Side-chain replacements in a nanobody directed against NrdH-redoxin

The target is bacterial NrdH-redoxin, with the sequence: MSPPQNVKKPLLSAGNWANQPPAHRVTLLTKDGCHLCEDARAVVTAACRDTGSEFTEVDITTDSALLRDYANYIPVVFVDGAPWDQLRIDEQRLRNMLG

The starting nanobody, numbered sequentially along its chain, is: QVQLQESGGGLVQAGGSLRLSCAASGSISSFLYIDWDRQAPGKQRELVATILAFGGTNYADSVKGRFTISRDNAKNTVYLQMNSLKPEDTAVYYCNAGKISPSGERTDYWGQGTQVTVSS

In silico complex, binder last:
Amino acid sequence: MSPPQNVKKPLLSAGNWANQPPAHRVTLLTKDGCHLCEDARAVVTAACRDTGSEFTEVDITTDSALLRDYANYIPVVFVDGAPWDQLRIDEQRLRNMLG
Amino acid sequence: QVQLQESGGGLVQAGGSLRLSCAASGSISSFLYIDWDRQAPGKQRELVATILAFGGTNYADSVKGRFTISRDNAKNTVYLQMNSLKPEDTAVYYCNAGKISPSGERTDYWGQGTQVTVSS
Repeated sequence: MSPPQNVKKPLLSAGNWANQPPAHRVTLLTKDGCHLCEDARAVVTAACRDTGSEFTEVDITTDSALLRDYANYIPVVFVDGAPWDQLRIDEQRLRNMLG
Repeated sequence: QVQLQESGGGLVQAGGSLRLSCAASGSISSFLYIDWDRQAPGKQRELVATILAFGGTNYADSVKGRFTISRDNAKNTVYLQMNSLKPEDTAVYYCNAGKISPSGERTDYWGQGTQVTVSS
């Protein structure tokens, strides 16, 4: 029998998934007036909702380094801080990554 | 905390070549961009070359066709191949890298620099 573990370890409530940590965290780089970004936002929104993930959208025009480097490569998708894909975001591939 | 360390600088005659290395203490596959900058004495630092997360590259006009940026993710190292060097390329060369957090916060990391001196 293993030694007792710390009995104060936090538990996620069964059936109360709203308090659970997200499965993944997606970061989406975009700017206004970008049609591919609109498509990617829809895909990321749906995929995150269906997999219990969350996402943050970053407007590259608010950061001169992002704008300098990525203005012609947006949208860019990061998953858990790692670059994942850019431009045309395939919904099924993203769902497989998050799910 | 990521640490960057440049190497490969030195003294070279005009027309010669050098390859600079920037070794990272962690995985470089997670970086948003990795840059080479340079600064000559009394001058402002300037961007020389950039490699982006998915392999896109950009160069300053003054080095296009002579310099090539590349990376080896397995070795966590970025390179700057410098050919047809000119005295005007004399500078301290720095690598710089940027990450973006899941919450969208950007952080930059800088190396200590390596001296390149091109004699006429």

All structures and binding effects described here are computed predictions, and none has been measured.

The first step, Ser103Gly in the nanobody's CDR3, is predicted to be beneficial. Serine only grazes target Thr56, while glycine lies lightly against Arg25, Thr27 and Thr56. No firm contact appears, so the gain may come from glycine's backbone freedom, which could let the loop settle against these strands. This variant becomes the baseline, the best design so far, on which further replacements are made.

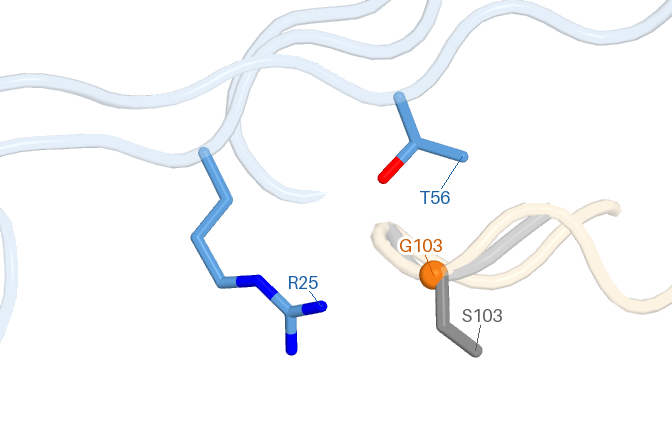
Ser103Gly beside target Arg25 and Thr56, with the old side chain in gray, the new one in orange and target residues in blue. Dashes in these pictures mark polar contacts in a single prediction; a bond that most other predictions lack is treated as absent in the text.

Combining Pro102Phe and Arg106Ser in CDR3 is expected to reduce affinity greatly. In the baseline, the proline rests against target Arg25, Asp80 and Gly81 and makes a backbone hydrogen bond to Thr27, while the arginine lies against Leu66 and forms a salt bridge with Asp63. The variant cannot be placed reliably on the target. Added bulk or lost charge could be responsible, and both replacements are discarded.

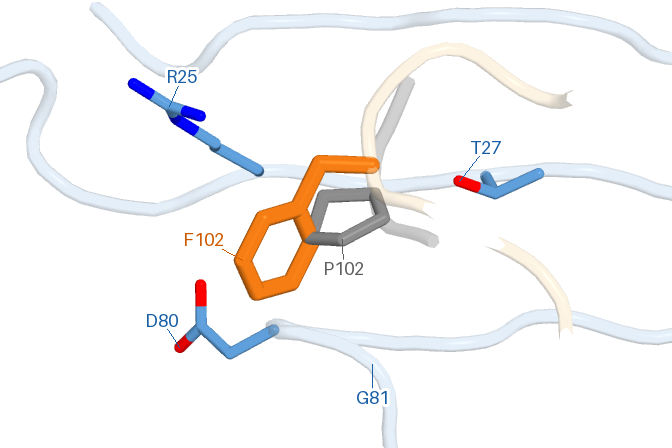
Pro102Phe with target Arg25, Thr27, Asp80 and Gly81.

In CDR1, Leu32Val is predicted to be neutral. Like leucine, valine contacts the hydrophobic patch of target Leu66, Tyr70 and Phe78 and keeps a backbone hydrogen bond to Tyr70, so a shorter branched chain seems sufficient. Nanobody Tyr33 gains packing with target Leu66 and Asp69, and nanobody Thr50 a hydrogen bond to Asp69, without net benefit. The baseline retains leucine.

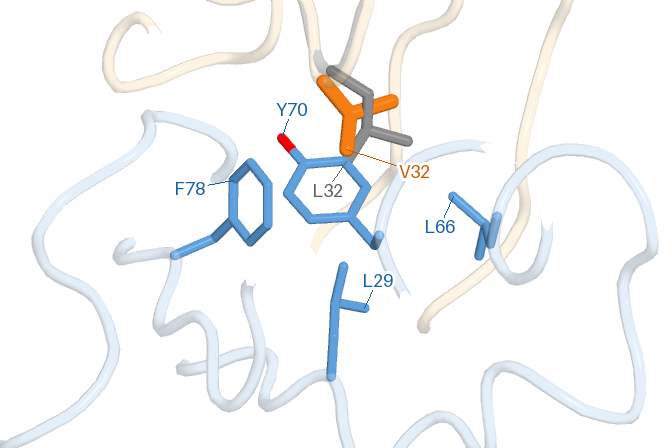
Leu32Val among target Leu29, Leu66, Tyr70 and Phe78.

Gly56Gln, in CDR2, is expected to enhance affinity. Glycine scarcely reaches target Tyr73, whereas glutamine packs against it and hydrogen-bonds to target Gln86. A long side chain with an amide tip plausibly suits a site that offers both an aromatic surface and a polar partner. Gln56 joins Gly103 in the baseline.

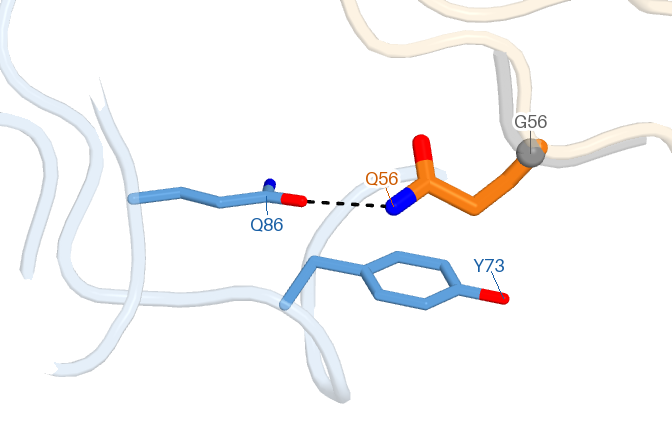
Gly56Gln with target Tyr73 and Gln86.

A strongly deleterious effect is predicted for Leu52Asn, also in CDR2. Leucine spans target Asp69, Tyr70 and Tyr73; asparagine hydrogen-bonds to the Asp69 backbone but packs only against Tyr70. Despite new contacts from nanobody Tyr33 and Thr50, its Leu32, Ile100 and Ser101 lose interactions with target Tyr70, Phe78 and Thr27, respectively. The polar bond apparently cannot make up for lost hydrophobic packing, and leucine stays.

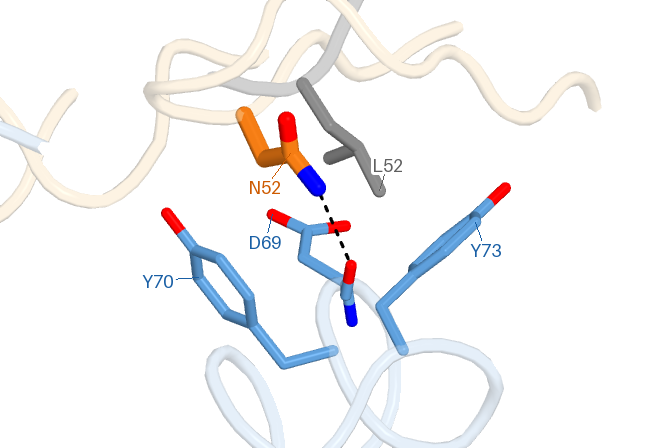
Leu52Asn with target Asp69, Tyr70 and Tyr73.

At the same position, Leu52His is expected to reduce affinity. Histidine keeps leucine's partners and adds a hydrogen bond to the backbone of target Asp69, while nanobody Ile100 gains contact with target Thr27. These contacts do not explain the decline, although a flat, polar ring may fit beside the tyrosines less well than an aliphatic chain. The baseline is unchanged.

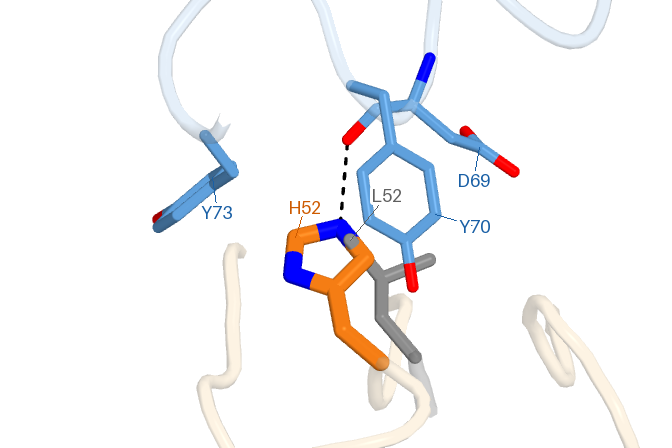
Leu52His beside target Asp69, Tyr70 and Tyr73.

The next step, Leu32Ile, is predicted to be neutral. Isoleucine preserves the backbone hydrogen bond to target Tyr70 and the contact with Phe78, but no longer packs against Leu66 or Tyr70. With the valine result, this suggests that the site tolerates different aliphatic shapes. The replacement is not adopted.

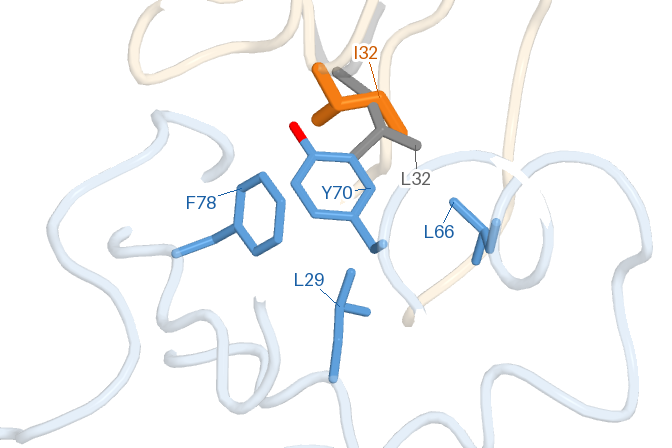
Leu32Ile among target Leu29, Leu66, Tyr70 and Phe78.

Together, Tyr33Arg in CDR1 and Pro102Asp in CDR3 are predicted to be strongly deleterious. Where tyrosine only brushes target Asp69, arginine forms a salt bridge with it, bonds to its backbone and contacts Tyr70. Aspartate pairs with target Arg25 and keeps the Thr27 bond, but gives up proline's contacts with Asp80 and Gly81. The nanobody also shifts: its Leu32 moves toward target Val76 and Pro83, losing Leu66 and the bond to Tyr70. The new charge pairs may come at the expense of the original fit, and neither replacement is kept.

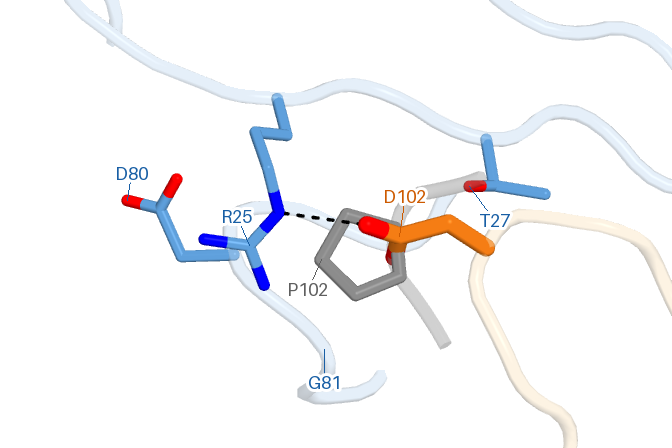
Pro102Asp with target Arg25, Thr27, Asp80 and Gly81.

A large reduction in affinity is expected from Phe54Ser in CDR2. The phenylalanine ring lies along target Pro83, Trp84, Asp85 and Gln86, a stretch too broad for a small hydroxyl side chain to cover. With serine, no dependable binding arrangement emerges, which suggests that the ring anchors the interface. The baseline keeps it.

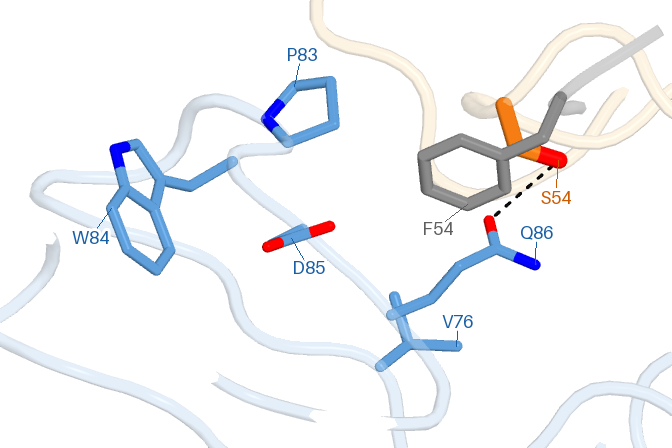
Phe54Ser with target Val76, Pro83, Trp84, Asp85 and Gln86.

Pro102Gly with Gly103Ser is predicted to be deleterious. Glycine at 102 retains the backbone bond to target Thr27 but loses the packing against Arg25, Asp80 and Gly81, and serine at 103 only skims target Thr27 and Thr56. Removing proline's ring may loosen the loop, but the step also undoes an earlier gain, so the cost cannot be assigned to position 102 alone. The pair is dropped.

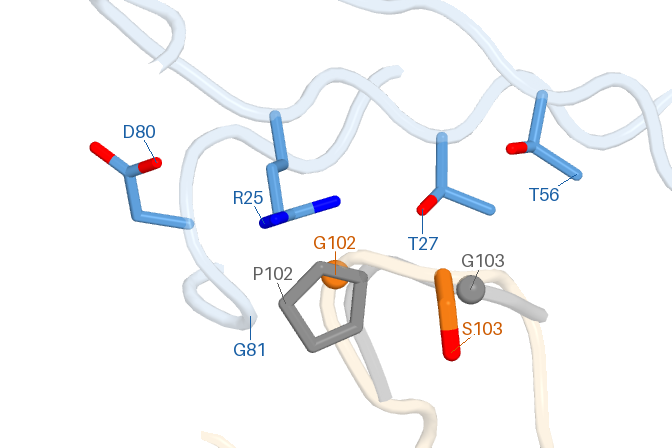
Pro102Gly and Gly103Ser with target Arg25, Thr27, Thr56, Asp80 and Gly81.

For Leu32Arg, affinity is expected to fall. Arginine keeps the bond to target Tyr70 and the contact with Phe78 but loses packing against Leu66 and Tyr70. Isoleucine does the same without penalty, so the likelier cause is a charge placed in a hydrophobic patch. Nanobody Asp35 moves away from the like-charged target Asp69, yet this does not compensate, and leucine remains.

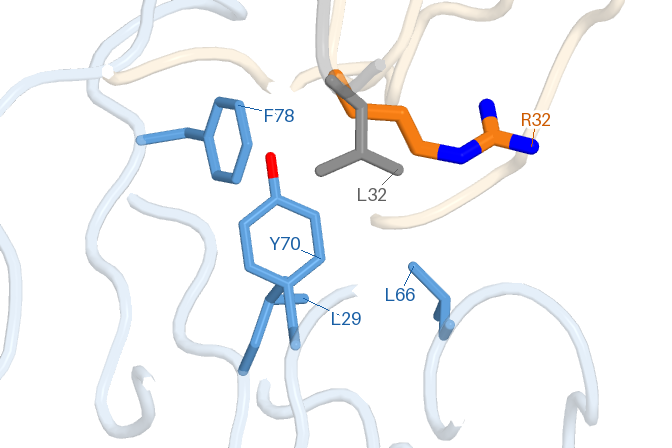
Leu32Arg among target Leu29, Leu66, Tyr70 and Phe78.

Leu52Gly is predicted to be strongly deleterious. Without a side chain, the position keeps only a faint contact with target Tyr70 in place of leucine's packing across Asp69, Tyr70 and Tyr73. Nanobody Ser101 also loses its backbone bond to target Thr27. The site appears to need nonpolar bulk, and the baseline stands.

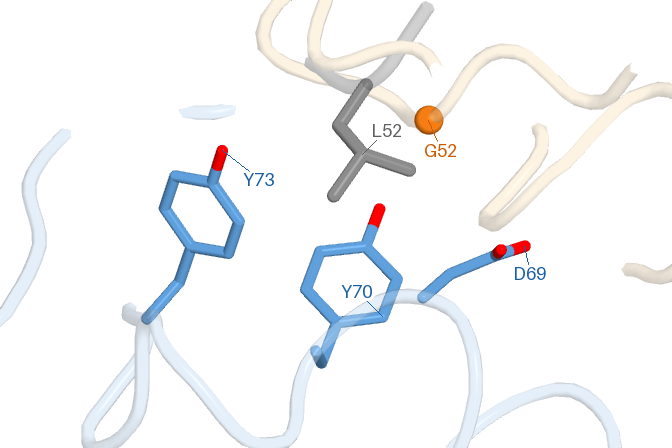
Leu52Gly with target Asp69, Tyr70 and Tyr73.

In CDR3, Gly104Leu is expected to reduce affinity sharply. Glycine sits lightly against target Thr27, Thr56 and Val58. Leucine packs against Thr56, but nanobody Ile100, Ser101 and Pro102 lose interactions with target Phe78, Thr27 and Arg25, respectively. The bulky side chain probably pushes the loop off the strands or prevents a turn that glycine allows. Glycine is retained.

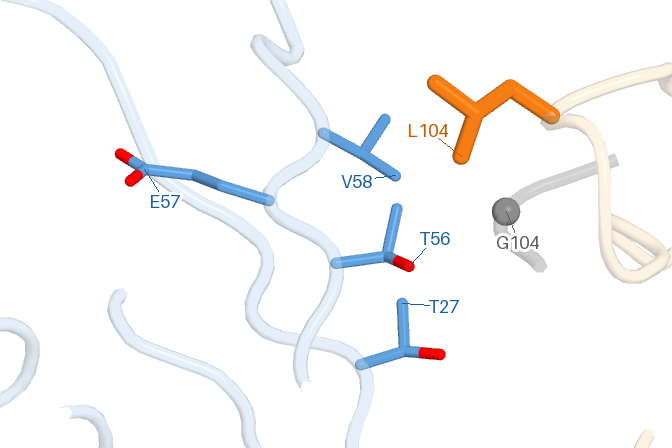
Gly104Leu with target Thr27, Thr56, Glu57 and Val58.

The CDR1 pair Ser30Gly and Leu32Tyr is predicted to be deleterious. Position 30 stays in marginal contact with target Gly81 and Pro83, now brushing Phe78 too, and tyrosine reproduces leucine's interactions with target Leu66, Tyr70 and Phe78. The contacts offer no clear explanation; a crowded ring or a more flexible loop could contribute. Neither replacement is carried forward.

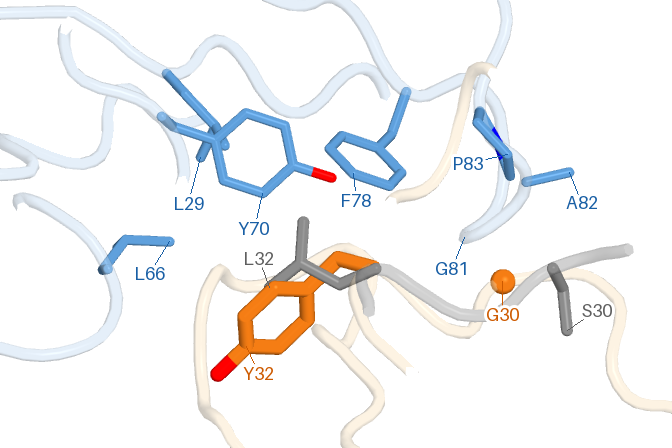
Ser30Gly and Leu32Tyr near target Leu66, Tyr70, Phe78, Gly81 and Pro83.

Ser30Ile combined with Leu32Val is expected to enhance affinity. Isoleucine, like serine, only grazes target Gly81 and Pro83, and valine preserves leucine's contacts. Nanobody Tyr33 gains packing with target Ala65, and nanobody Ile100 with target Leu66, although the bond from nanobody Ser101 to target Thr27 disappears. The benefit may reflect a subtle resettling of the loops. Valine alone is predicted to be neutral on an earlier baseline, which points to Ile30 or the combination without separating them. Both enter the baseline.

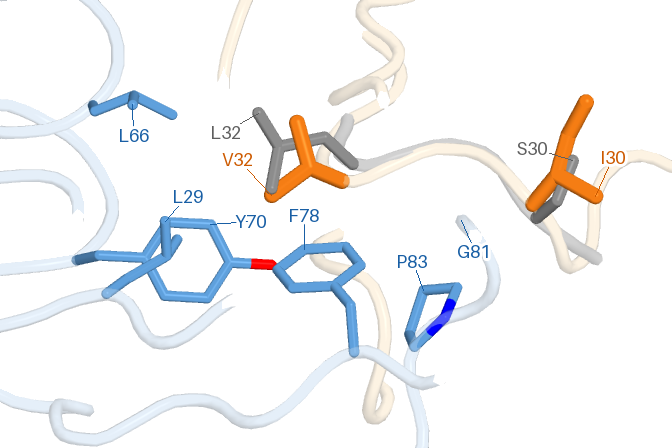
Ser30Ile and Leu32Val near target Leu66, Tyr70, Phe78, Gly81 and Pro83.

Pairing Ile30Thr with Leu52Thr is predicted to be strongly deleterious. Thr30 makes firmer contact with target Gly81, but Thr52 reaches only Tyr70, losing Asp69 and Tyr73. Nanobody Ala53 and Phe54 gain contact with target Phe78, while its Val32, Ile100 and Pro102 lose interactions with target Tyr70, Phe78 and Thr27, respectively. The result fits the other replacements of Leu52, though position 30 may share the cost. The baseline is kept.

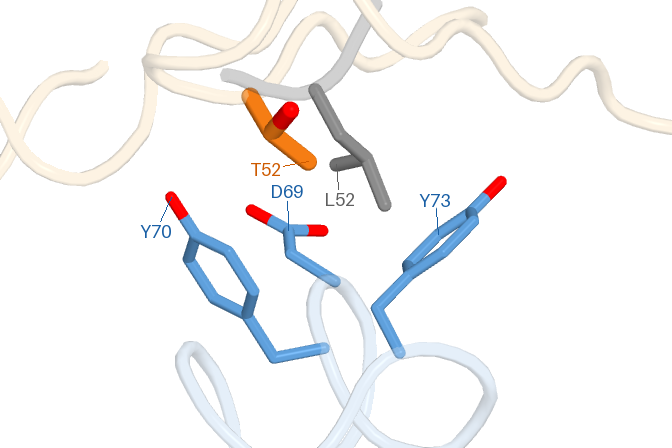
Leu52Thr with target Asp69, Tyr70 and Tyr73.

In CDR2, Phe54Arg with Asn58Ser is expected to reduce affinity greatly. Asparagine has no consistent target contact, whereas phenylalanine covers target Pro83 through Gln86, and the variant finds no reliable placement. As with serine at 54, loss of the ring is the probable cause, though Asn58Ser is not tested alone. Both are set aside.

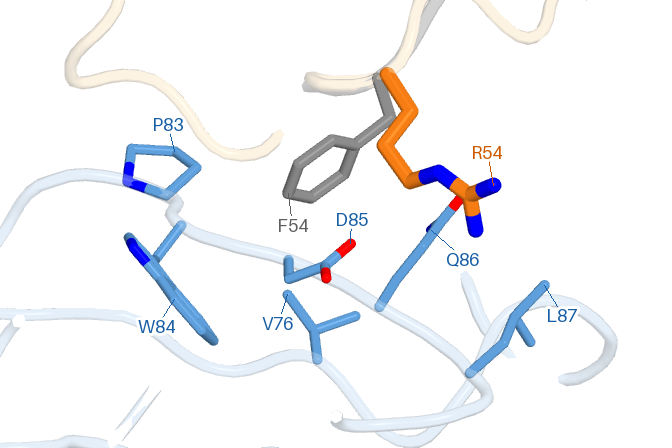
Phe54Arg, laid onto the earlier design's pose, with target Val76, Pro83, Trp84, Asp85, Gln86 and Leu87.

The best design overall carries Ser30Ile, Leu32Val, Gly56Gln and Ser103Gly. It has a confidently modelled interface and is expected to have much higher affinity than the starting nanobody. Its sequence is: QVQLQESGGGLVQAGGSLRLSCAASGSISIFVYIDWDRQAPGKQRELVATILAFGQTNYADSVKGRFTISRDNAKNTVYLQMNSLKPEDTAVYYCNAGKISPGGERTDYWGQGTQVTVSS

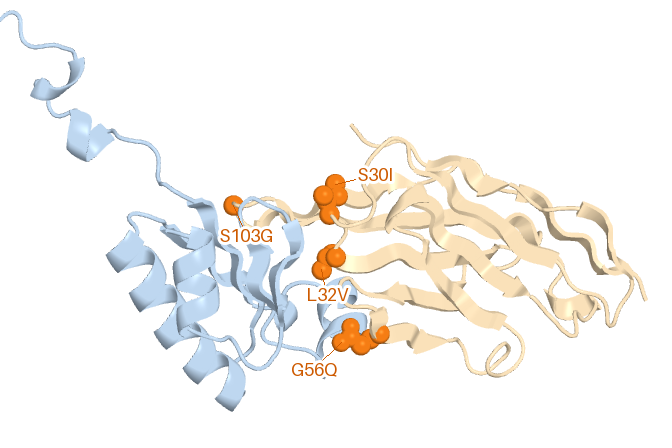
The whole final complex, with the target in pale blue, the nanobody in pale orange and side chains that differ from the start as orange spheres.

For this target, the predictions favor a binder built around hydrophobic packing. Its central positions are Phe54, an aromatic ring along target Pro83 to Gln86, and Leu52, an aliphatic chain across target Asp69, Tyr70 and Tyr73. Position 32 suits valine, leucine or isoleucine near target Phe78, with valine favored alongside Ile30, and position 56 suits a glutamine reaching target Tyr73 and Gln86. In CDR3, glycines are preferred at 103 and 104, and Pro102 is best retained, though it is only ever changed in pairs. The nanobody's Asp35 and Arg106 keep their modelled salt bridges to target Arg68 and Asp63, without isolated evidence of their worth. The predictions disfavor small or polar residues at 52, loss of the ring at 54, positive charge at 32, bulk at 104, and new polar bonds bought at the price of existing packing.